The site on the ribonuclease VapC from Actinomycetes posed a mixed chemical problem. A loop of proline, histidine, arginine and proline presented rings, a positive charge and backbone groups within a short stretch, next to a patch of aliphatic side chains and some polar ones. A binder had to cover the nonpolar surfaces without leaving the polar groups unpartnered.

Target sequence: MIYLDSSALVTLIAERTYAAELRHFLGLRPHRPQGTSTVGFVETVRALDRIGDFPSAMRTLTTEYTEVEVTARVRDRAARLPARVRTLDAIHIASAQVLGPALDCLVTYDKRLLEVARSVGLPAEAPGLA

Starting nanobody (VHH), 118 residues: EVQLQESGGGLVQAGGSLRLSCAASGSTFSIINAGWYRQAPGKQREVVAVITRRGRAFYVDSVKGRFTISRDNAKNTVYLQMNSLKPEDTAVYYCNVIVNPDGITEEWGKGTLVTVSS

A model of the two together, with the target as the first chain:
């Protein structure tokens, strides 16, 4: 699974900086599913609403992306991450960690989340970001 | 705890057809992606075809137009119809599923041999 946080999903859907690089990266892996946390759906819809012009965003997202639910396992793992890790970042990290061998990589353009993911040994990518 | 049972492999003459089946069983689950990979002697395992939960299919270029992947969600079964088989299609074919029970897991079949004779 390619795990995308809200920054990656907004980049792709709203065609922000690096959208072309991200589409290319995903296009090399068309056989792998794409998904995000329960909180990733919420964050993405709310961000797209602030941009505007995205009717039915939640329906589109739930149709095209797999939900990694915030289970007790995700909750407990997220709660044990270092206190310096922001709460939503901890949920994203834990959601990717519980995927285990099913995880291909975590994709984010949030530099703080990218640093945390790499520090805990997750394969993390930000296509186009130098 | 999702178990995969592959069937349909064997020996076939070039130009012939085979249909591979992969039945998934276990506790309550849903298949997110399902597909077939293959490994020829001395080569790395490669993706052949994948079908998403919505029925969108991906094919490697070498099989496009000859192979058709399909799924029966009621039976939790994935099929690969292989037509116009070539000797270069000779390989062990592995079923692969990504499933969503309690947490998302990736599961592999044990493989089924397909031999295409010239």
């Amino acid at each position: 699974m390619i795990y995308l946080d809200s920054s990656a999903l907004v980049t792709l859907i709203a065609e922000r900086t690096y959208a072309a690089e991200l589409r290319h990266f995903l296009g090399l892996r068309p056989h792998r599913p794409q998904g995000t946390s329960t909180v990733g759906f919420v964050e993405t819809v709310r961000a797209l609403d602030r941009i505007g012009d995205f009717p039915s965003a939640m329906r589109t997202l739930t149709t095209e992306y797999t939900e990694v639910e915030v289970t007790a396992r995700v909750r407990d793992r997220a709660a044990r991450l270092p206190a310096r890790v922001r709460t939503l970042d901890a949920i994203h990290i834990a959601s990717a960690q519980v995927l285990g061998p099913a995880l291909d990589c975590l994709v984010t353009y949030d530099k703080r989340l990218l640093e945390v993911a790499r520090s805990v040994g997750l394969p993390a990518e930000a296509p186009g970001l130098a | 705890e999702v178990q995969l049972q592959e069937s349909g492999g064997g020996l076939v003459q070039a130009g012939g057809s085979l249909r591979l089946s992969c039945a998934a069983s276990g506790s309550t689950f849903s298949i997110i992606n399902a597909g077939w990979y293959r490994q020829a002697p001395g080569k790395q395992r490669e993706v052949v075809a994948v079908i998403t939960r919505r029925g969108r299919a991906f094919y490697v270029d070498s099989v496009k137009g000859r192979f058709t992947i399909s799924r029966d969600n009621a039976k939790n079964t994935v099929y690969l119809q292989m037509n116009s088989l070539k000797p270069e299609d000779t390989a062990v074919y592995y079923c692969n599923v990504i499933v969503n029970p309690d947490g998302i897991t990736e599961e592999w079949g044990k493989g089924t041999l397909v031999t295409v004779s010239s």

All structures and binding effects described here came from computation, and none was measured in an experiment. Residues are numbered sequentially along each chain, without an antibody numbering scheme.

In the starting model, the nanobody's V47, V50 and F58 lay against the target's H31, with F58 also covering P30. Binder N33 hydrogen-bonded to the H31 backbone and joined I32 and I98 around target P33. In CDR3, I104 met the target's M1 and L99, while E106 formed a salt bridge with R32 and touched A102. A script chose the substitutions, and each mutant was compared with the baseline, the best design up to that point.

## Mutant 1: N33Q and G103T

N33Q in CDR1, together with G103T in CDR3, was predicted to improve binding. The longer amide of Q33 kept the hydrogen bond to the backbone of target H31 and the packing against P33. Binder G103 had made no lasting contact, whereas threonine just reached the target's R73 and V98. Threonine may also have stiffened the loop, but neither substitution could be credited alone. Both entered the baseline.

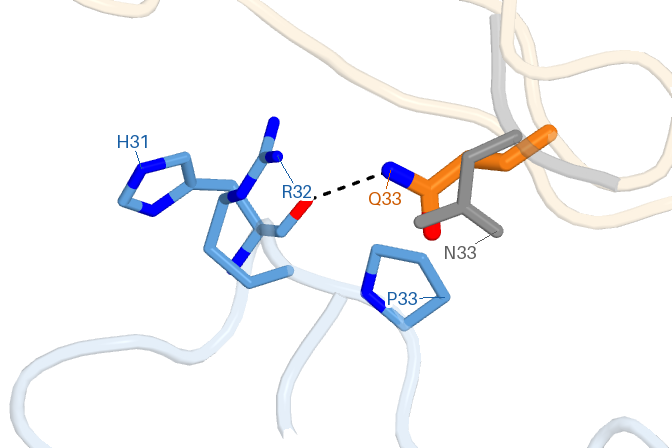
N33Q beside target H31, R32 and P33, with the old side chain in gray, the new one in orange and target residues in blue. These views use one predicted model apiece and draw its polar contacts as dashes; the discussion ignores those that don't recur across predictions.

## Mutant 2: I32D

I32D in CDR1 was expected to give a much weaker binder. In the baseline, the isoleucine rested against target T66, and with aspartate the nanobody could no longer be placed reliably on the target. A carboxylate is costly to remove from water and probably made a poor replacement for a branched hydrocarbon here. I32 was kept.

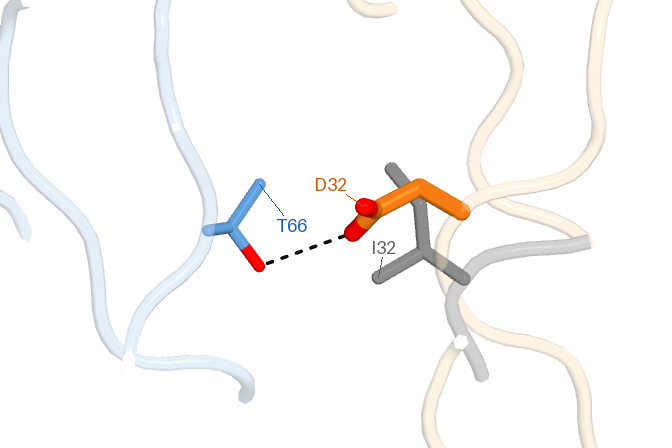
I32D shown with target T66.

## Mutant 3: D102G

The CDR3 substitution D102G was predicted to improve binding. Aspartate had only grazed target T71, and glycine did the same, so the contacts did not explain the gain. Shedding a charge or allowing the loop an easier turn might have helped. G102 was carried forward.

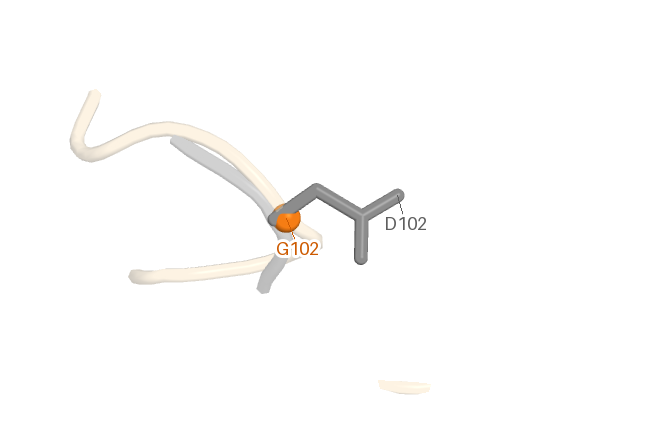
D102G, with no target residue near enough to be drawn.

## Mutant 4: I32F and R54Y

Combining I32F in CDR1 with R54Y in CDR2 was predicted to impair binding severely. Binder I32 had lain against target T66 and R54 against T63, but the mutant had no dependable bound arrangement. Either aromatic ring might have been hard to fit, although the isolated I32D result had already shown position 32 to be sensitive. The baseline was unchanged.

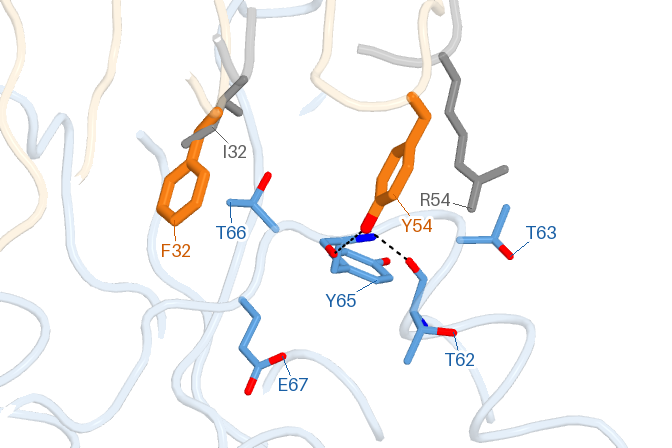
I32F and R54Y with target T62, T63, Y65, T66 and E67.

## Mutant 5: Q33V and T103S

With Q33V and T103S, the nanobody was expected to be a far weaker binder. Its position on the target became uncertain. Valine lacked the amide with which Q33 had bonded to the backbone of target H31, and serine trimmed a methyl group from a side chain that only brushed the target's R73 and V98. Losing the amide seemed the likelier cause, though it was not tested separately. Neither change was kept.

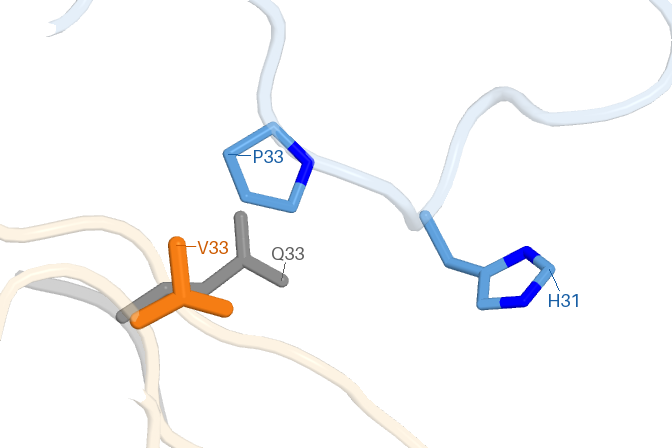
Q33V next to target H31 and P33.

## Mutant 6: I104V

I104V in CDR3 was predicted to impair binding. Valine still touched the target's M1 and L99, as isoleucine had. Being one carbon smaller, it probably filled this hydrophobic patch less completely, a reminder that the same partners need not mean an equally good fit. I104 stayed.

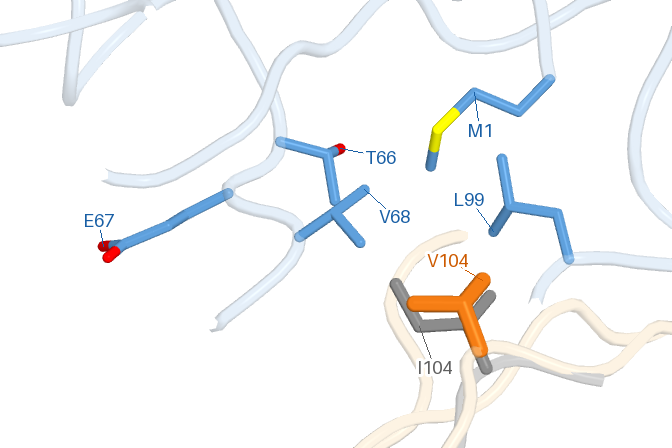
I104V among target M1, T66, E67, V68 and L99.

## Mutant 7: Q33V and T103W

A much weaker binder was expected from Q33V paired with T103W. No convincing complex emerged. Binder Q33's hydrogen bond to the target H31 backbone was again unavailable, and a bulky indole replaced the threonine that had skimmed the target's R73 and V98. Similar outcomes with small and large residues at 103 pointed toward the shared Q33V, without clearing either partner. The baseline stood.

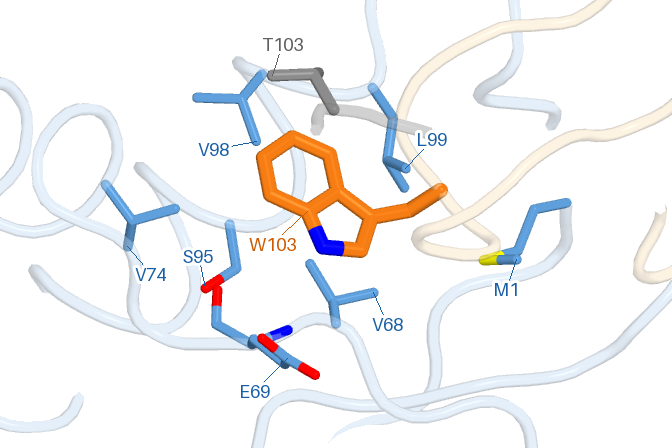
T103W, overlaid on the earlier design's pose, with target M1, V68, E69, V74, S95, V98 and L99.

## Mutant 8: I32L and E106D

I32L and E106D together were predicted to impair binding greatly. Before the change, binder I32 had touched target T66, and E106 had paired with R32 and rested on A102. Afterwards the binding mode was unresolved. Leucine preserved hydrophobicity but moved the branch point, while aspartate preserved charge but shortened the reach. Geometry may therefore have mattered at one or both positions, and neither substitution was retained.

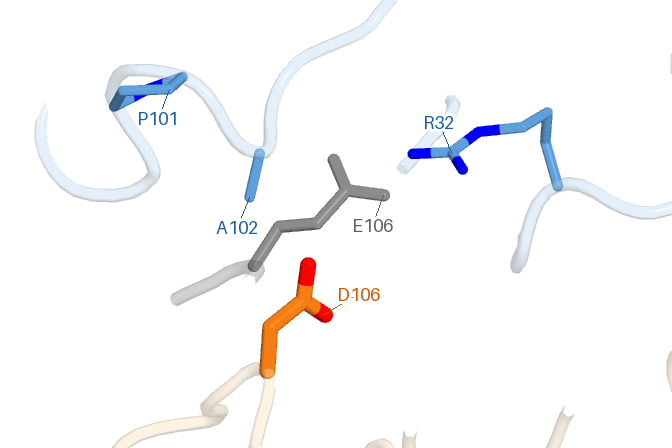
E106D with target R32, P101 and A102.

## Mutant 9: F58R and E106Q

The mutant carrying F58R in CDR2 and E106Q in CDR3 was expected to be a much weaker binder. It could not be docked with confidence. A flexible cation replaced the ring that had covered the target's P30 and H31, and a neutral amide replaced the salt-bridge partner of target R32. Either loss could have accounted for the result, so the baseline kept F58 and E106.

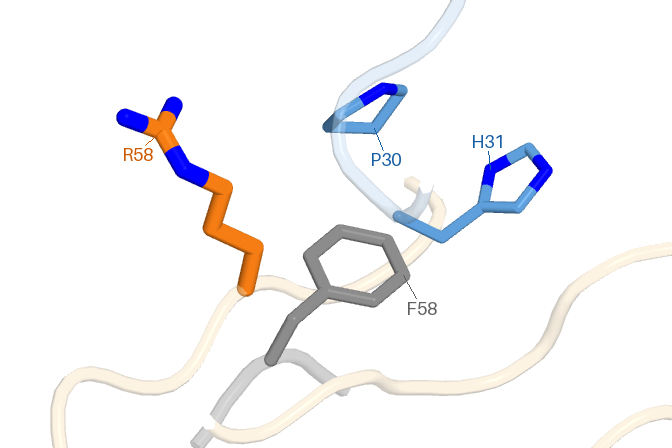
F58R beside target P30 and H31.

## Mutant 10: R54S and F58Y

R54S and F58Y, both in CDR2, were predicted to leave binding about the same. Serine gave up the arginine's contact with target T63, while tyrosine covered the target's P30 and H31 as phenylalanine had. Unless the two effects cancelled, the T63 contact was dispensable and position 58 tolerated a hydroxyl on its ring. The baseline was not replaced.

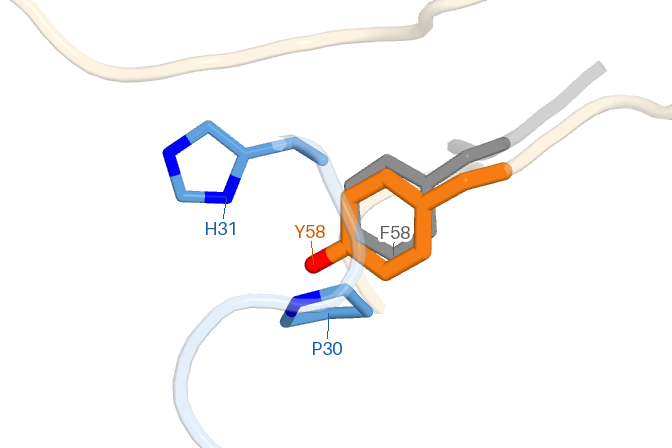
F58Y with target P30 and H31.

## Mutant 11: T105Q and E106A

For the neighbouring CDR3 substitutions T105Q and E106A, binding was predicted to be heavily impaired. The modelled complex lost any reliable orientation. Binder T105 had made only a glancing contact with target A102, whereas E106 had supplied the salt bridge to R32, which alanine could not form. Every replacement of E106 so far had fared badly, suggesting a need for glutamate, though each had come with another change. Both residues were left as before.

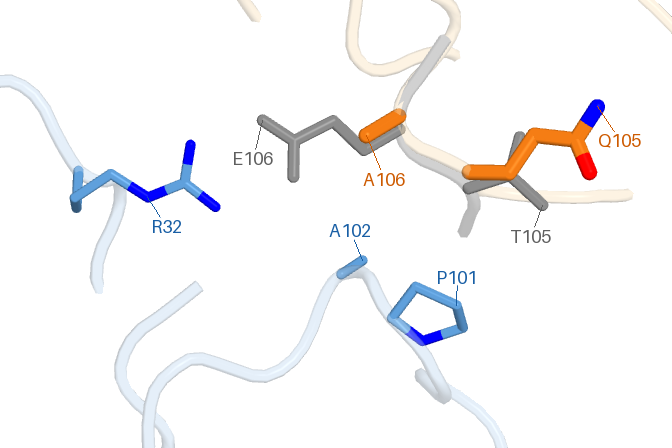
T105Q and E106A, superimposed on the earlier design's pose, near target R32, P101 and A102.

## Mutant 12: V50H

V50H in CDR2 was expected to make a far weaker binder. Valine had packed against target H31, and with histidine no well-defined complex was obtained. A larger, polar ring probably did not fit where a compact hydrocarbon had supported the target's imidazole. V50 was retained.

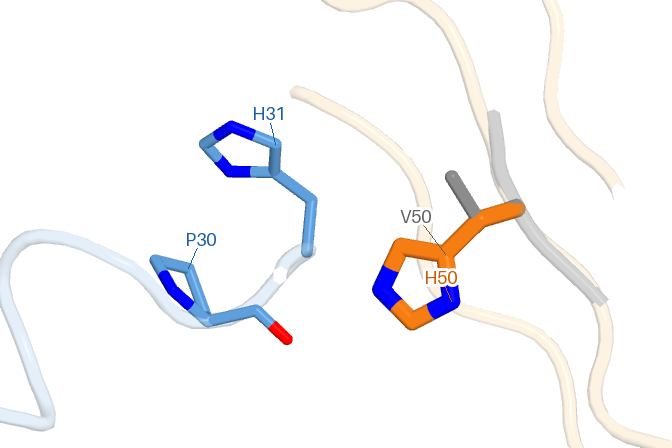
V50H, laid over the earlier design's pose, with target P30 and H31.

## Mutant 13: Q33N and R54P

Q33N, which restored the starting residue, combined with R54P was predicted to improve binding. Asparagine maintained the hydrogen bond to the target H31 backbone and the packing on P33. Proline lost the arginine's contact with target T63, but nearby, binder T52 now packed against H31 and binder R53 formed a salt bridge with target E64. Proline may have held CDR2 in a shape that allowed this, although the shorter side chain at 33 could also have shifted the fit. Both substitutions entered the baseline.

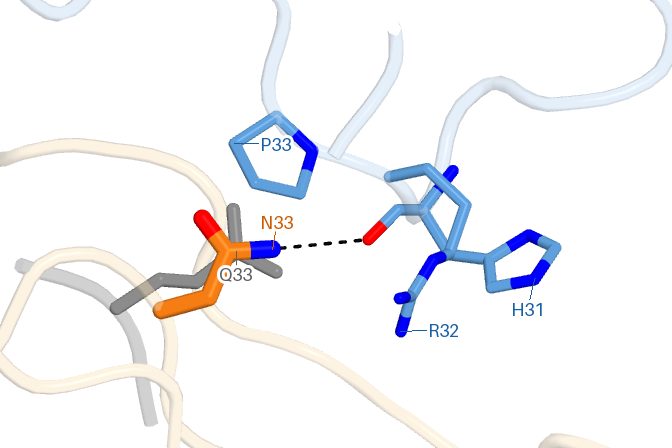
Q33N alongside target H31, R32 and P33.

## Mutant 14: F58L

On its own, F58L was predicted to impair binding. Leucine still reached target P30 but lost phenylalanine's contact with H31. Hydrophobicity alone seemed insufficient, since the aromatic F58 and Y58 had both spanned these residues. F58 remained.

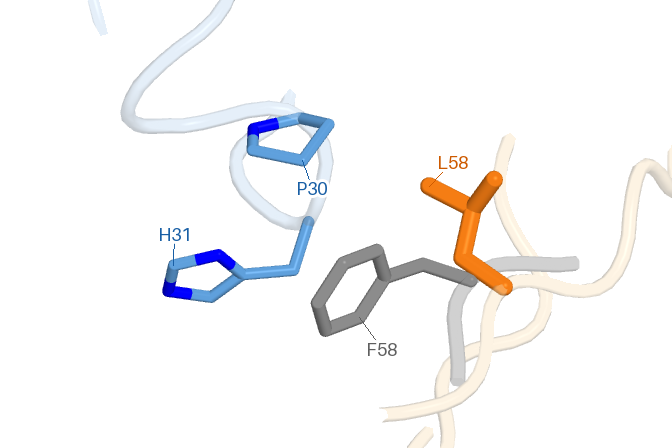
F58L next to target P30 and H31.

## Mutant 15: F58L and I104V

F58L together with I104V was expected to yield a much weaker binder. L58 again touched target P30 without H31. Binder I104, which in this baseline contacted the target's M1, V68 and L99, kept only L99 when shortened to valine. New packing between binder T103 and target V98 did not make up the difference. The decline exceeded that of F58L alone, consistent with the earlier cost of I104V, and the mutant was set aside.

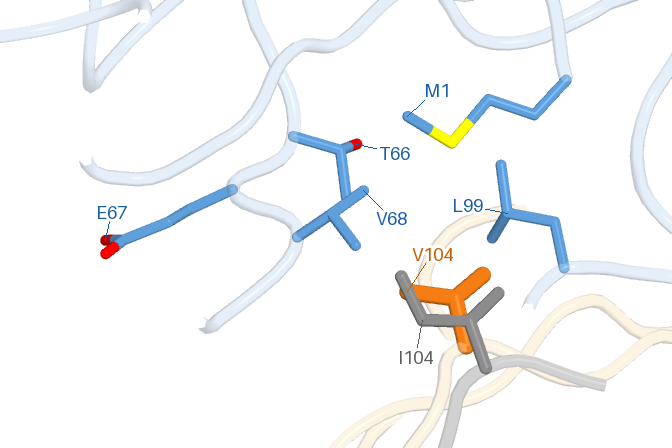
I104V with target M1, T66, E67, V68 and L99.

## Mutant 16: F58T

F58T was predicted to impair binding sharply. Threonine retained contact with target P30 but not H31, and the salt bridge between binder R53 and target E64 also disappeared. The small polar side chain may have let CDR2 settle differently, spreading the damage beyond its own position. F58 was kept.

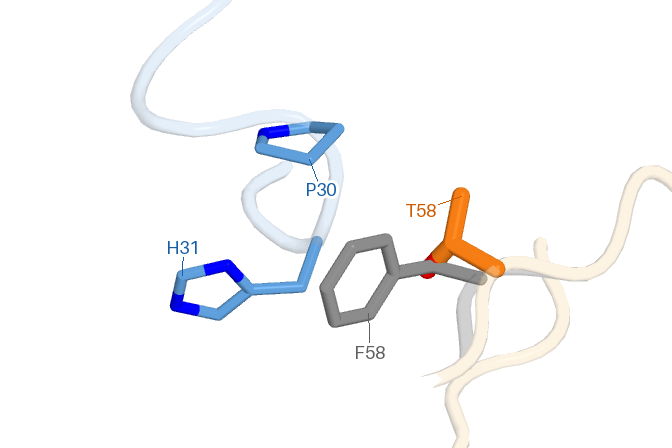
F58T beside target P30 and H31.

## The final design

The best design was mutant 13, which differed from the start by R54P, D102G and G103T. It was expected to be a much stronger binder than the starting nanobody, although its interface was modelled with only moderate confidence.

Final sequence: EVQLQESGGGLVQAGGSLRLSCAASGSTFSIINAGWYRQAPGKQREVVAVITRPGRAFYVDSVKGRFTISRDNAKNTVYLQMNSLKPEDTAVYYCNVIVNPGTITEEWGKGTLVTVSS

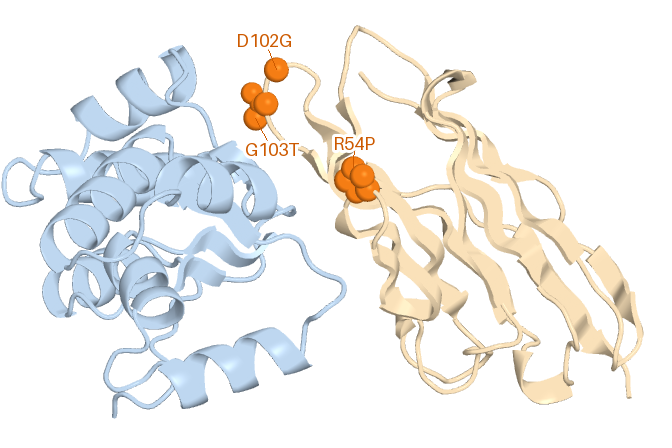
The whole final complex, with the target in pale blue, the binder in pale orange and side chains that differ from the start as orange spheres.

## What the target wanted

The predictions favored a close fit around the target's P30 to P33 loop. In the final model, binder Y37, V47, V50, T52 and F58 surrounded H31, while I32, N33 and I98 met P33. The preferred side chains were an aromatic ring at 58, a compact valine at 50 and isoleucine at 32, which also touched target T66. An amide at 33, asparagine or glutamine, supplied the hydrogen bond to the H31 backbone.

Beyond that loop, the models favored isoleucine at 104 to fill the patch formed by the target's M1, V68 and L99. Charges were paired at two places: binder E106 with target R32, which also hydrogen-bonded to binder Y37, and binder R53 with target E64. Positions 54, 102 and 103 offered room for change, with proline, glycine and threonine in the best combination, though only glycine's predicted benefit was isolated.

The clearest things to avoid were aspartate at 32, histidine at 50, smaller nonaromatic residues at 58 and valine at 104. On the less direct evidence of paired substitutions, the predictions also favored keeping the amide at 33 and both the length and charge of glutamate at 106.